Design review of a helical minibinder against a bacterial pseudouridine synthase

The starting design was a 70-residue helical minibinder that lay against a pseudouridine synthase from the Bacteroidota/Chlorobiota group, mainly through its first and third helices. The structures and binding effects described here came from computation, and none was measured.

Target sequence: MRLNKFISNNGSIARRTAEEYIRQGRVTINNMTVTDPAFNIIENKDKVRVDGELVKTSRKKVYIVLNKPRKVISGVSDDKHRTTVTDLIKSKEKIFPVGRLDYDTSGLILLTNDGEFANRLMHPRYKVEKTYRVKLSKPIEEKHKLLIQKGVRLGRKVTAPAYISFINPKDKRYINITIHEGMNRQVRKVFESFGYFVDKLERIKYGYLTLRGLASGQWRHLEPKEIQSLTKICKPEEK

Starting binder sequence: QSDDELEDELWDLLEDMQNEYAETGEVDPELEARFLERLSRVKDPKIVDMMSWFFDNFLDPAERERRARQ

Co-folded model of the target and the binder:
């Protein structure tokens, strides 16, 4: 593995920052200073130190699902000192949210330190489906439902096809919407473009993953089968 | 401009670059330059670490160059 990648992966810093530290002579391998960011190391054999501190090999990838409460920031820090998703979770490893949910949006959010896993889930190419439970300010009209399902112009972009179902057919304020793209505030913007206000928004499904057994504010590790299921969605047929 | 506002812009730029890459196989150098410029203004090191981690994993220039040569 290249030295810059090793330090970045295991030090939770950008590769550019790692390269800068290496070029500055702050990095040692087996007590010898190395200034070549592309130097190849043998993971679990070579001892890499930055400013004298051992860079521990990350041996454990972490995969967490959180049922995010409303009024929690999908981030690692907030300049207004609001609670973040990482404040709710006990983890020895530094973890990052897979995408974001708005401050007032609740439900399913994933957190990980596995960059490849996060990239696959967030990458638009893999079209990972997400289902939201929505409460609208007024009952949705059939003509608007059909337009939203076909795609809606939001600024310079047109949304991909979506699927809308009713939780209770007798009360068309309460719907589920399934989308496979993640434009910022897309669900809220789509309904707002037809004059609806979104009173409540909850992400209830991410791929095959649901909130079953997970109360608001609770979190757990993903099971191996759940990780495999999400990874299979993100691997297009190669053959 | 606050770190929260910068973070929102960084998320939007990341999404735009990911969508462009998925559609065309390339990323507009202007979008990348804007991302890095906004990132340089962020004061909170936790936000810098997170956004840099996403940039490295999603849009690593070295990885893009390697793939482009194939």
């Amino acid at each position: 593995m290249r030295l810059n990648k090793f330090i970045s992966n295991n030090g939770s810093i950008a590769r550019r920052t790692a390269e800068e530290y290496i070029r500055q002579g702050r990095v040692t391998i087996n007590n010898m200073t190395v200034t070549d960011p592309a130097f190849n190391i043998i993971e679990n054999k070579d001892k890499v130190r930055v400013d004298g501190e051992l860079v521990k090999t990350s041996r454990k990838k972490v995969y967490i699902v959180l049922n995010k409460p409303r009024k929690v920031i999908s981030g690692v820090s907030d300049d207004k000192h609001r609670t973040t998703v990482t404040d709710l979770i006990k983890s020895k490893e530094k973890i990052f949210p897979v995408g974001r949910l708005d401050y007032d949006t609740s439900g399913l959010i994933l957190l990980t330190n596995d960059g490849e896993f996060a990239n696959r889930l967030m990458h638009p190419r893999y079209k990972v489906e997400k289902t939201y439970r929505v409460k609208l300010s007024k009952p949705i009209e059939e003509k608007h439902k059909l337009l939203i399902q076909k795609g809606v112009r939001l600024g310079r972009k047109v949304t991909a096809p979506a699927y809308i179902s009713f939780i209770n057919p007798k009360d068309k304020r309460y719907i589920n919407i399934t989308i496979h793209e993640g434009m910022n505030r897309q669900v809220r913007k789509v309904f707002e473009s037809f004059g609806y206000f979104v009173d409540k928004l909850e992400r209830i499904k991410y791929g095959y993953l649901t909130l079953r057994g997970l109360a608001s504010g609770q979190w757990r590790h993903l099971e191996p089968k759940e990780i495999q299921s999400l990874t299979k969605i993100c691997k297009p047929e190669e053959k | 401009q606050s770190d929260d506002e910068l973070e929102d812009e960084l998320w939007d730029l990341l999404e735009d670059m990911q969508n462009e890459y998925a559609e065309t196989g390339e990323v507009d150098p202007e979008l990348e330059a804007r991302f890095l410029e906004r990132l340089s203004r962020v004061k909170d090191p936790k936000i810098v670490d997170m956004m840099s981690w996403f940039f490295d994993n999603f849009l690593d220039p070295a990885e893009r160059e390697r793939r482009a040569r194939q």

On the binder's first helix, Asp4 met the target's loop around Asp79, while Asp8, Asp12 and Glu15 formed salt bridges with the target's Arg100. On its third helix, Met50, Trp53 and Phe54 covered a largely nonpolar target patch that included Phe96, Pro97, Ala118 and Met122.

The first design, D4N, was predicted to stabilize the complex. Near the start of the binder's first helix, Asp4 had formed a salt bridge with the target's Arg82 but sat close to its negatively charged Asp78 and Asp79. Asn4 gave up the bridge and hydrogen-bonded to the backbone of the target's Ser77 and Asp79. Relief of charge repulsion probably outweighed the lost pairing, and this design became the current lead.

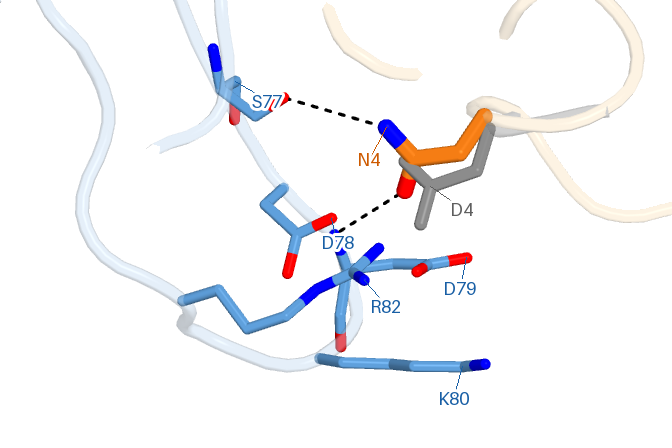
The D4N swap beside the target's Ser77, Asp78, Asp79 and Arg82, with the old side chain gray, the new one orange and target residues blue. Here and below, any dashes link polar atoms that lie close in one sampled model; the text goes by what most predictions agree on, which may be fewer bonds.

E20A+N57K was less likely to bind, by the model, and was dropped. Position 20 made no lasting contact in either form. On the third helix, Lys57 still rested on the target's Gly115 and added a backbone hydrogen bond to its Asn119, but brought a positive charge near its Arg15. That repulsion may have been the cost, although neither swap was tested alone.

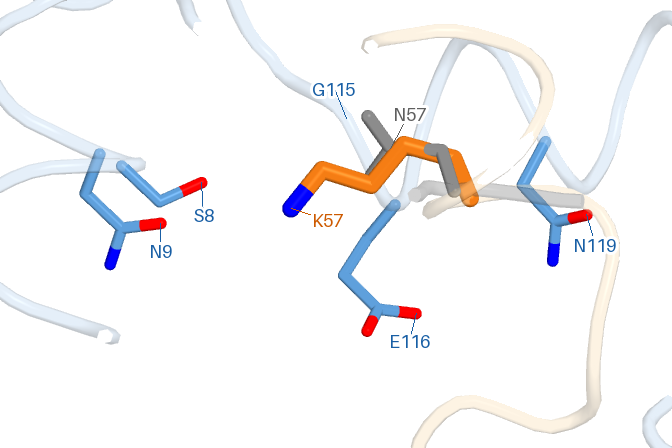
The N57K swap near the target's Gly115, Glu116 and Asn119.

D44N+K46H was predicted to bind worse than the current lead. In the loop before the binder's third helix, Asn44 kept the hydrogen bond to the target's Ser77. His46 only grazed the target's Val76 and Ser77, where Lys46 had packed. The binder also shifted and its Ile47 left Ser77, so the loss may have reflected looser seating along this whole edge.

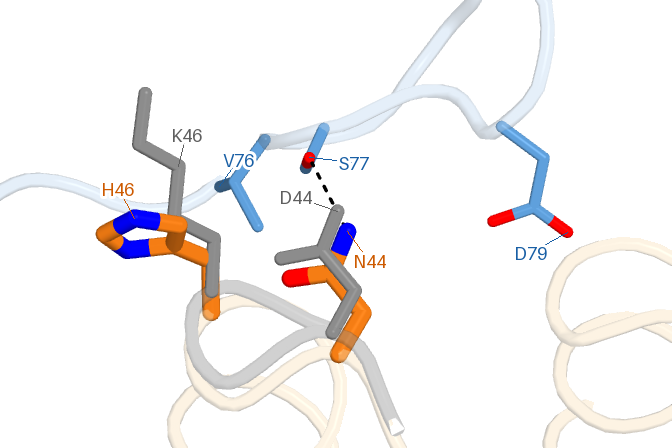
The D44N and K46H swaps beside the target's Val76, Ser77 and Asp79.

D3P+E15D+L36F was inferior by the score. Pro3 settled against the target's Asp79, while Phe36, on the second helix, found no stable contact. Asp15, one carbon shorter than glutamate, no longer reached the target's Arg100, and the binder's Asp12 lost its bridge to that arginine too. Weaker charge pairing was a plausible cause, but the three effects could not be separated.

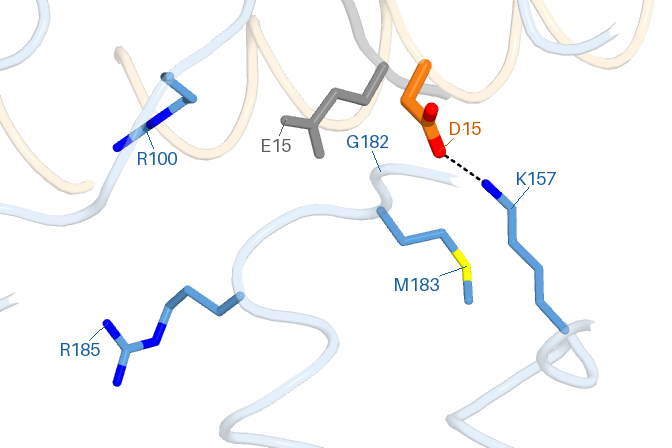
The E15D swap with the target's Arg100, Lys157 and Met183.

N19H+F55L left predicted binding about unchanged, and the current lead stayed. Like the asparagine before it, His19 merely brushed the target's Pro124 and Lys157, and Leu55 came just within reach of its Arg16. The binder's Asp8 lost its bridge to the target's Arg100 without an evident net penalty.

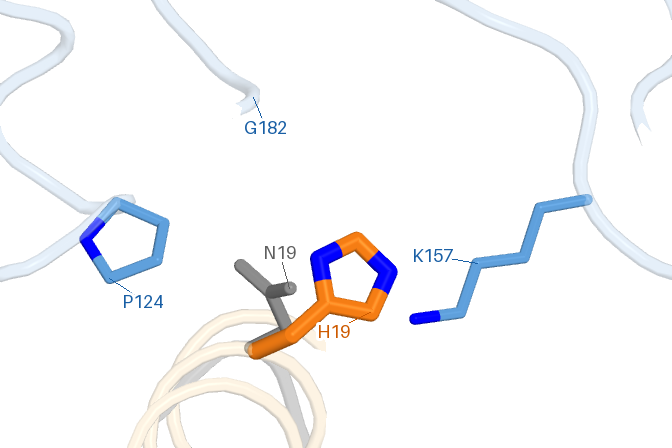
The N19H swap near the target's Pro124, Lys157 and Gly182.

D8N+Q18M+F54Y was predicted to bind better and became the current lead. Asn8 gave up the salt bridge to the target's Arg100. Further along the first helix, Gln18 had packed only on the target's Pro124, whereas the flexible, nonpolar Met18 also covered its Met122 and His123. On the third helix, Tyr54 kept the ring contact with Met122 and added a hydrogen bond to the backbone of the target's Pro97. Both the wider packing and the new bond could have helped, but no single swap could be credited.

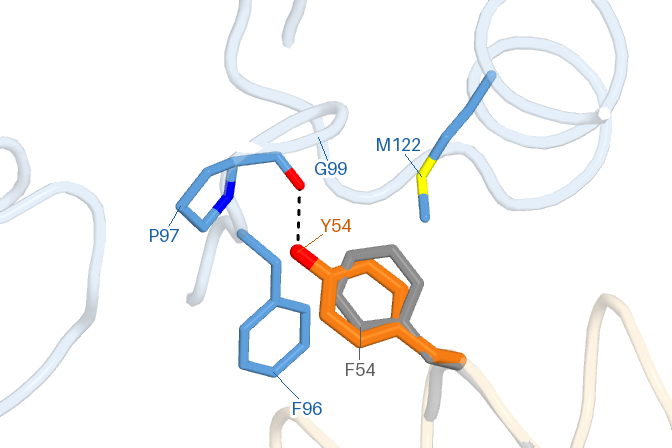
The F54Y swap among the target's Phe96, Pro97, Gly99 and Met122.

K46A made no appreciable difference by the score and was not kept. Trimming the binder's lysine removed most of its contact with the target's Val76 and Ser77, which suggested that this packing mattered little on its own.

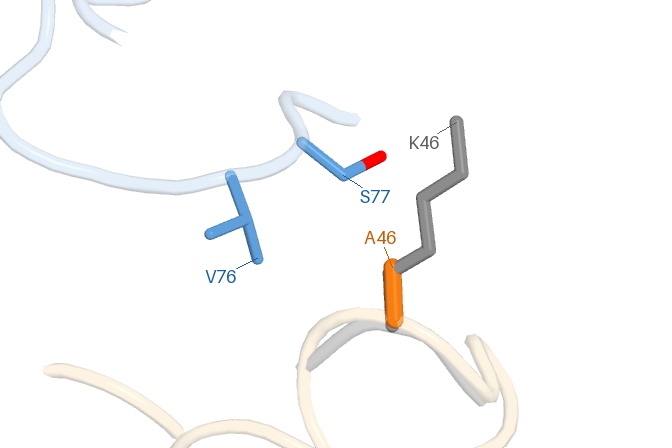
The K46A swap beside the target's Val76 and Ser77.

E15A+D56Y was predicted to destabilize the complex severely. Ala15 could not form the salt bridge to the target's Arg100. Across the interface, Asp56 had packed on the target's Arg15 and hydrogen-bonded to its backbone, whereas Tyr56 held no lasting contact. The binder adopted a different pose, perhaps because two separate polar anchors had gone at once.

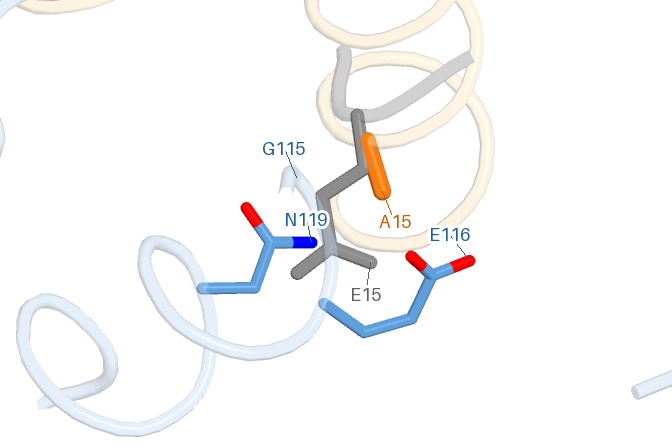
The E15A swap near the target's Gly115, Glu116 and Asn119, with the old binder laid onto the new pose.

With F58Y, the binder was about as likely to bind as before, by the model, so Phe58 stayed. On the third helix, the phenylalanine had packed against the target's Ala118, Asn119 and Met122. Tyr58 instead made a backbone hydrogen bond with Asn119, apparently an even trade.

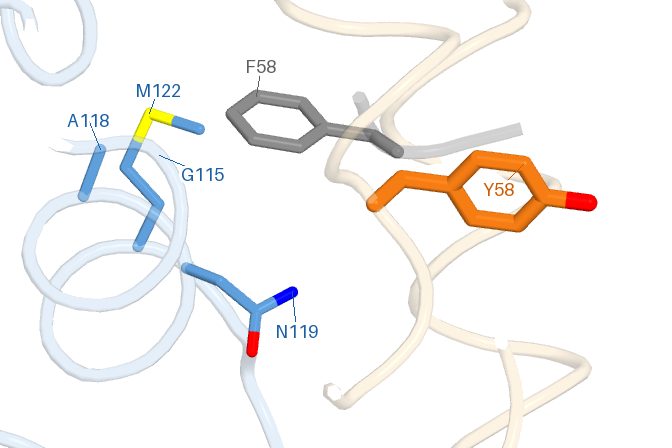
The F58Y swap beside the target's Ala118, Asn119 and Met122.

K46F+W53F+F58M was far inferior by the score. Phe46 moved onto the target's Phe96, Phe53 touched the same target residues as the tryptophan had, and Met58 lost the packing on the target's Ala118, Asn119 and Met122. The binder shifted, and its Asp56 exchanged a hydrogen bond to the backbone of the target's Arg15 for a salt bridge. Shrinking two central aromatics may have unseated the third helix, though Phe46 could also have contributed.

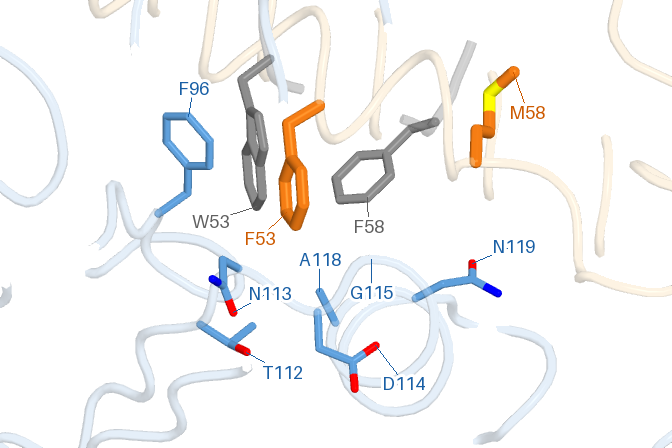
The W53F and F58M swaps against the target's Phe96, Gly115, Ala118 and Asn119.

E15Q+W53V was predicted to bind worse. Gln15 had the length of glutamate without its charge, and lost the bridge to the target's Arg100. Trp53 had spanned the target's Phe96, Asn113, Asp114, Gly115 and Ala118, but the small Val53 reached only Phe96. The binder's Tyr54 took up some of that packing, apparently too little to offset the two changes.

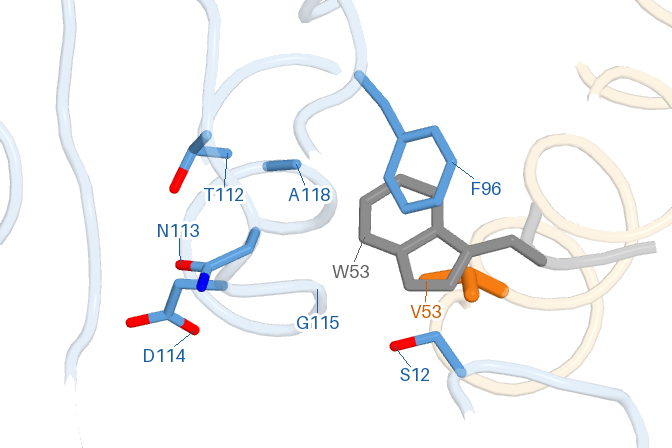
The W53V swap facing the target's Phe96, Asn113, Gly115 and Ala118.

N4K+L36D+D56E was level with the current lead by the score and was not adopted. Lys4 made only glancing contact with the target's loop around Asp79. Asp36 replaced leucine's packing on the target's Arg16 with a salt bridge, and Glu56 preserved the hydrogen bond to the backbone of its Arg15. Gains and losses may have cancelled.

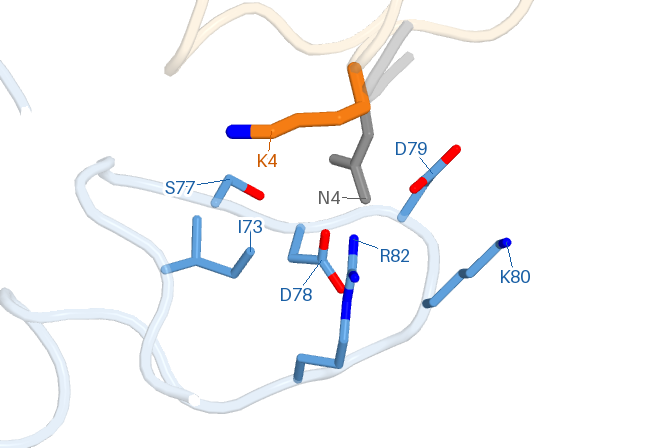
The N4K swap near the target's Ile73, Asp79 and Arg82.

E7A+M17I was more likely to bind, by the model, and became the current lead. Both swaps lay on the first helix. Glu7 had only skimmed the target's Ser74, Gly75 and Ser77, and neither Ala7 nor Ile17 held a lasting contact. The contacts did not explain the gain, though alanine's preference for helices might have played a part.

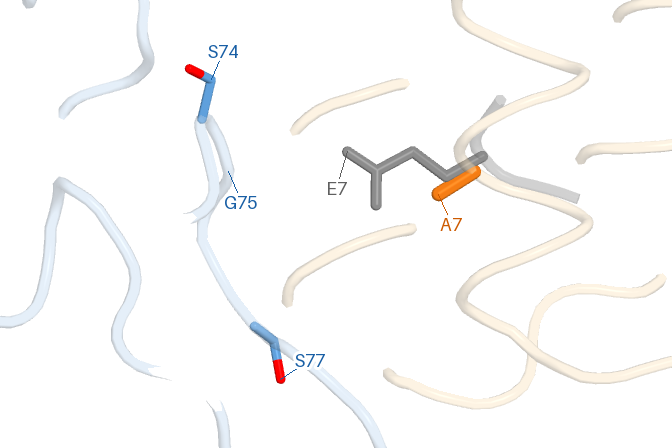
The E7A swap near the target's Ser74, Gly75 and Ser77.

L36F, this time alone, was predicted to destabilize the complex. Phe36 packed on the target's Arg16, which leucine had hardly touched, but the distant Asn4 of the binder lost some of its contact with the target's Asp79. The larger ring may have disturbed the fit, although the local contacts gave no clear reason.

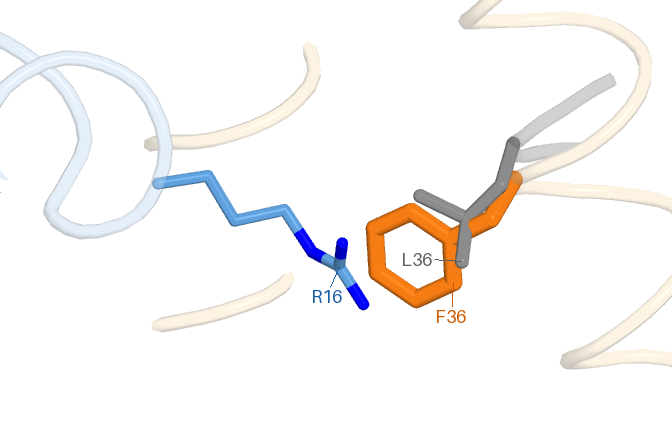
The L36F swap beside the target's Arg16.

N4L+F58L+R67D was less likely to bind, by the model. Leu4 packed on the target's Asp78 but lacked asparagine's hydrogen bonds to that loop. Leu58 kept contact with the target's Asn119 and Met122 while losing its Ala118 and His123. On the fourth helix, Asp67 traded arginine's salt bridge with the target's Glu116 for one with its Arg125. The binder's residues 44, 46 and 47 also let go of the target's Ser77, and any of these changes could have contributed.

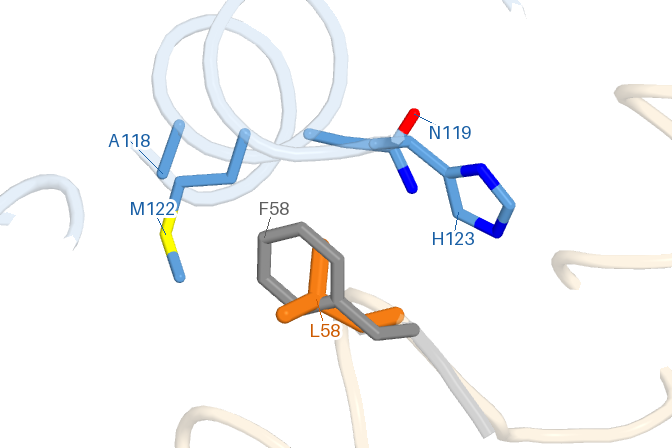
The F58L swap beside the target's Ala118, Asn119, Met122 and His123.

The best design overall therefore carried D4N+E7A+D8N+M17I+Q18M+F54Y. It was predicted to bind far better than the starting design, with a confidently modelled interface.

Final binder sequence: QSDNELANELWDLLEDIMNEYAETGEVDPELEARFLERLSRVKDPKIVDMMSWYFDNFLDPAERERRARQ

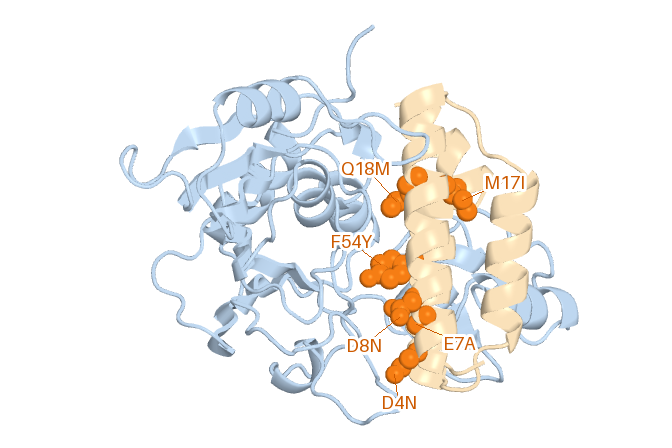
The whole final complex, with the target pale blue, the binder pale orange and side chains that differ from the start as orange spheres.

For this target, the predictions favored a nonpolar, aromatic center flanked by polar anchors. The center held binder Met50, a large Trp53, Tyr54 able to bond to the target's Pro97 backbone, and an aromatic at 58, with Met18 covering the target's Met122 to Pro124. The favored anchors were a neutral hydrogen-bonding Asn4 at the target's acidic loop, Asp12 and a full-length Glu15 facing its Arg100, and an acid at 56 against its Arg15 backbone. Binder Lys46 and the charge at 8 appeared dispensable. Single swaps argued against aspartate at 4 and phenylalanine at 36. On the weaker evidence of combined swaps, the predictions also disfavored shortening or neutralizing Glu15, shrinking Trp53 or Phe58, and placing tyrosine at 56 or lysine at 57.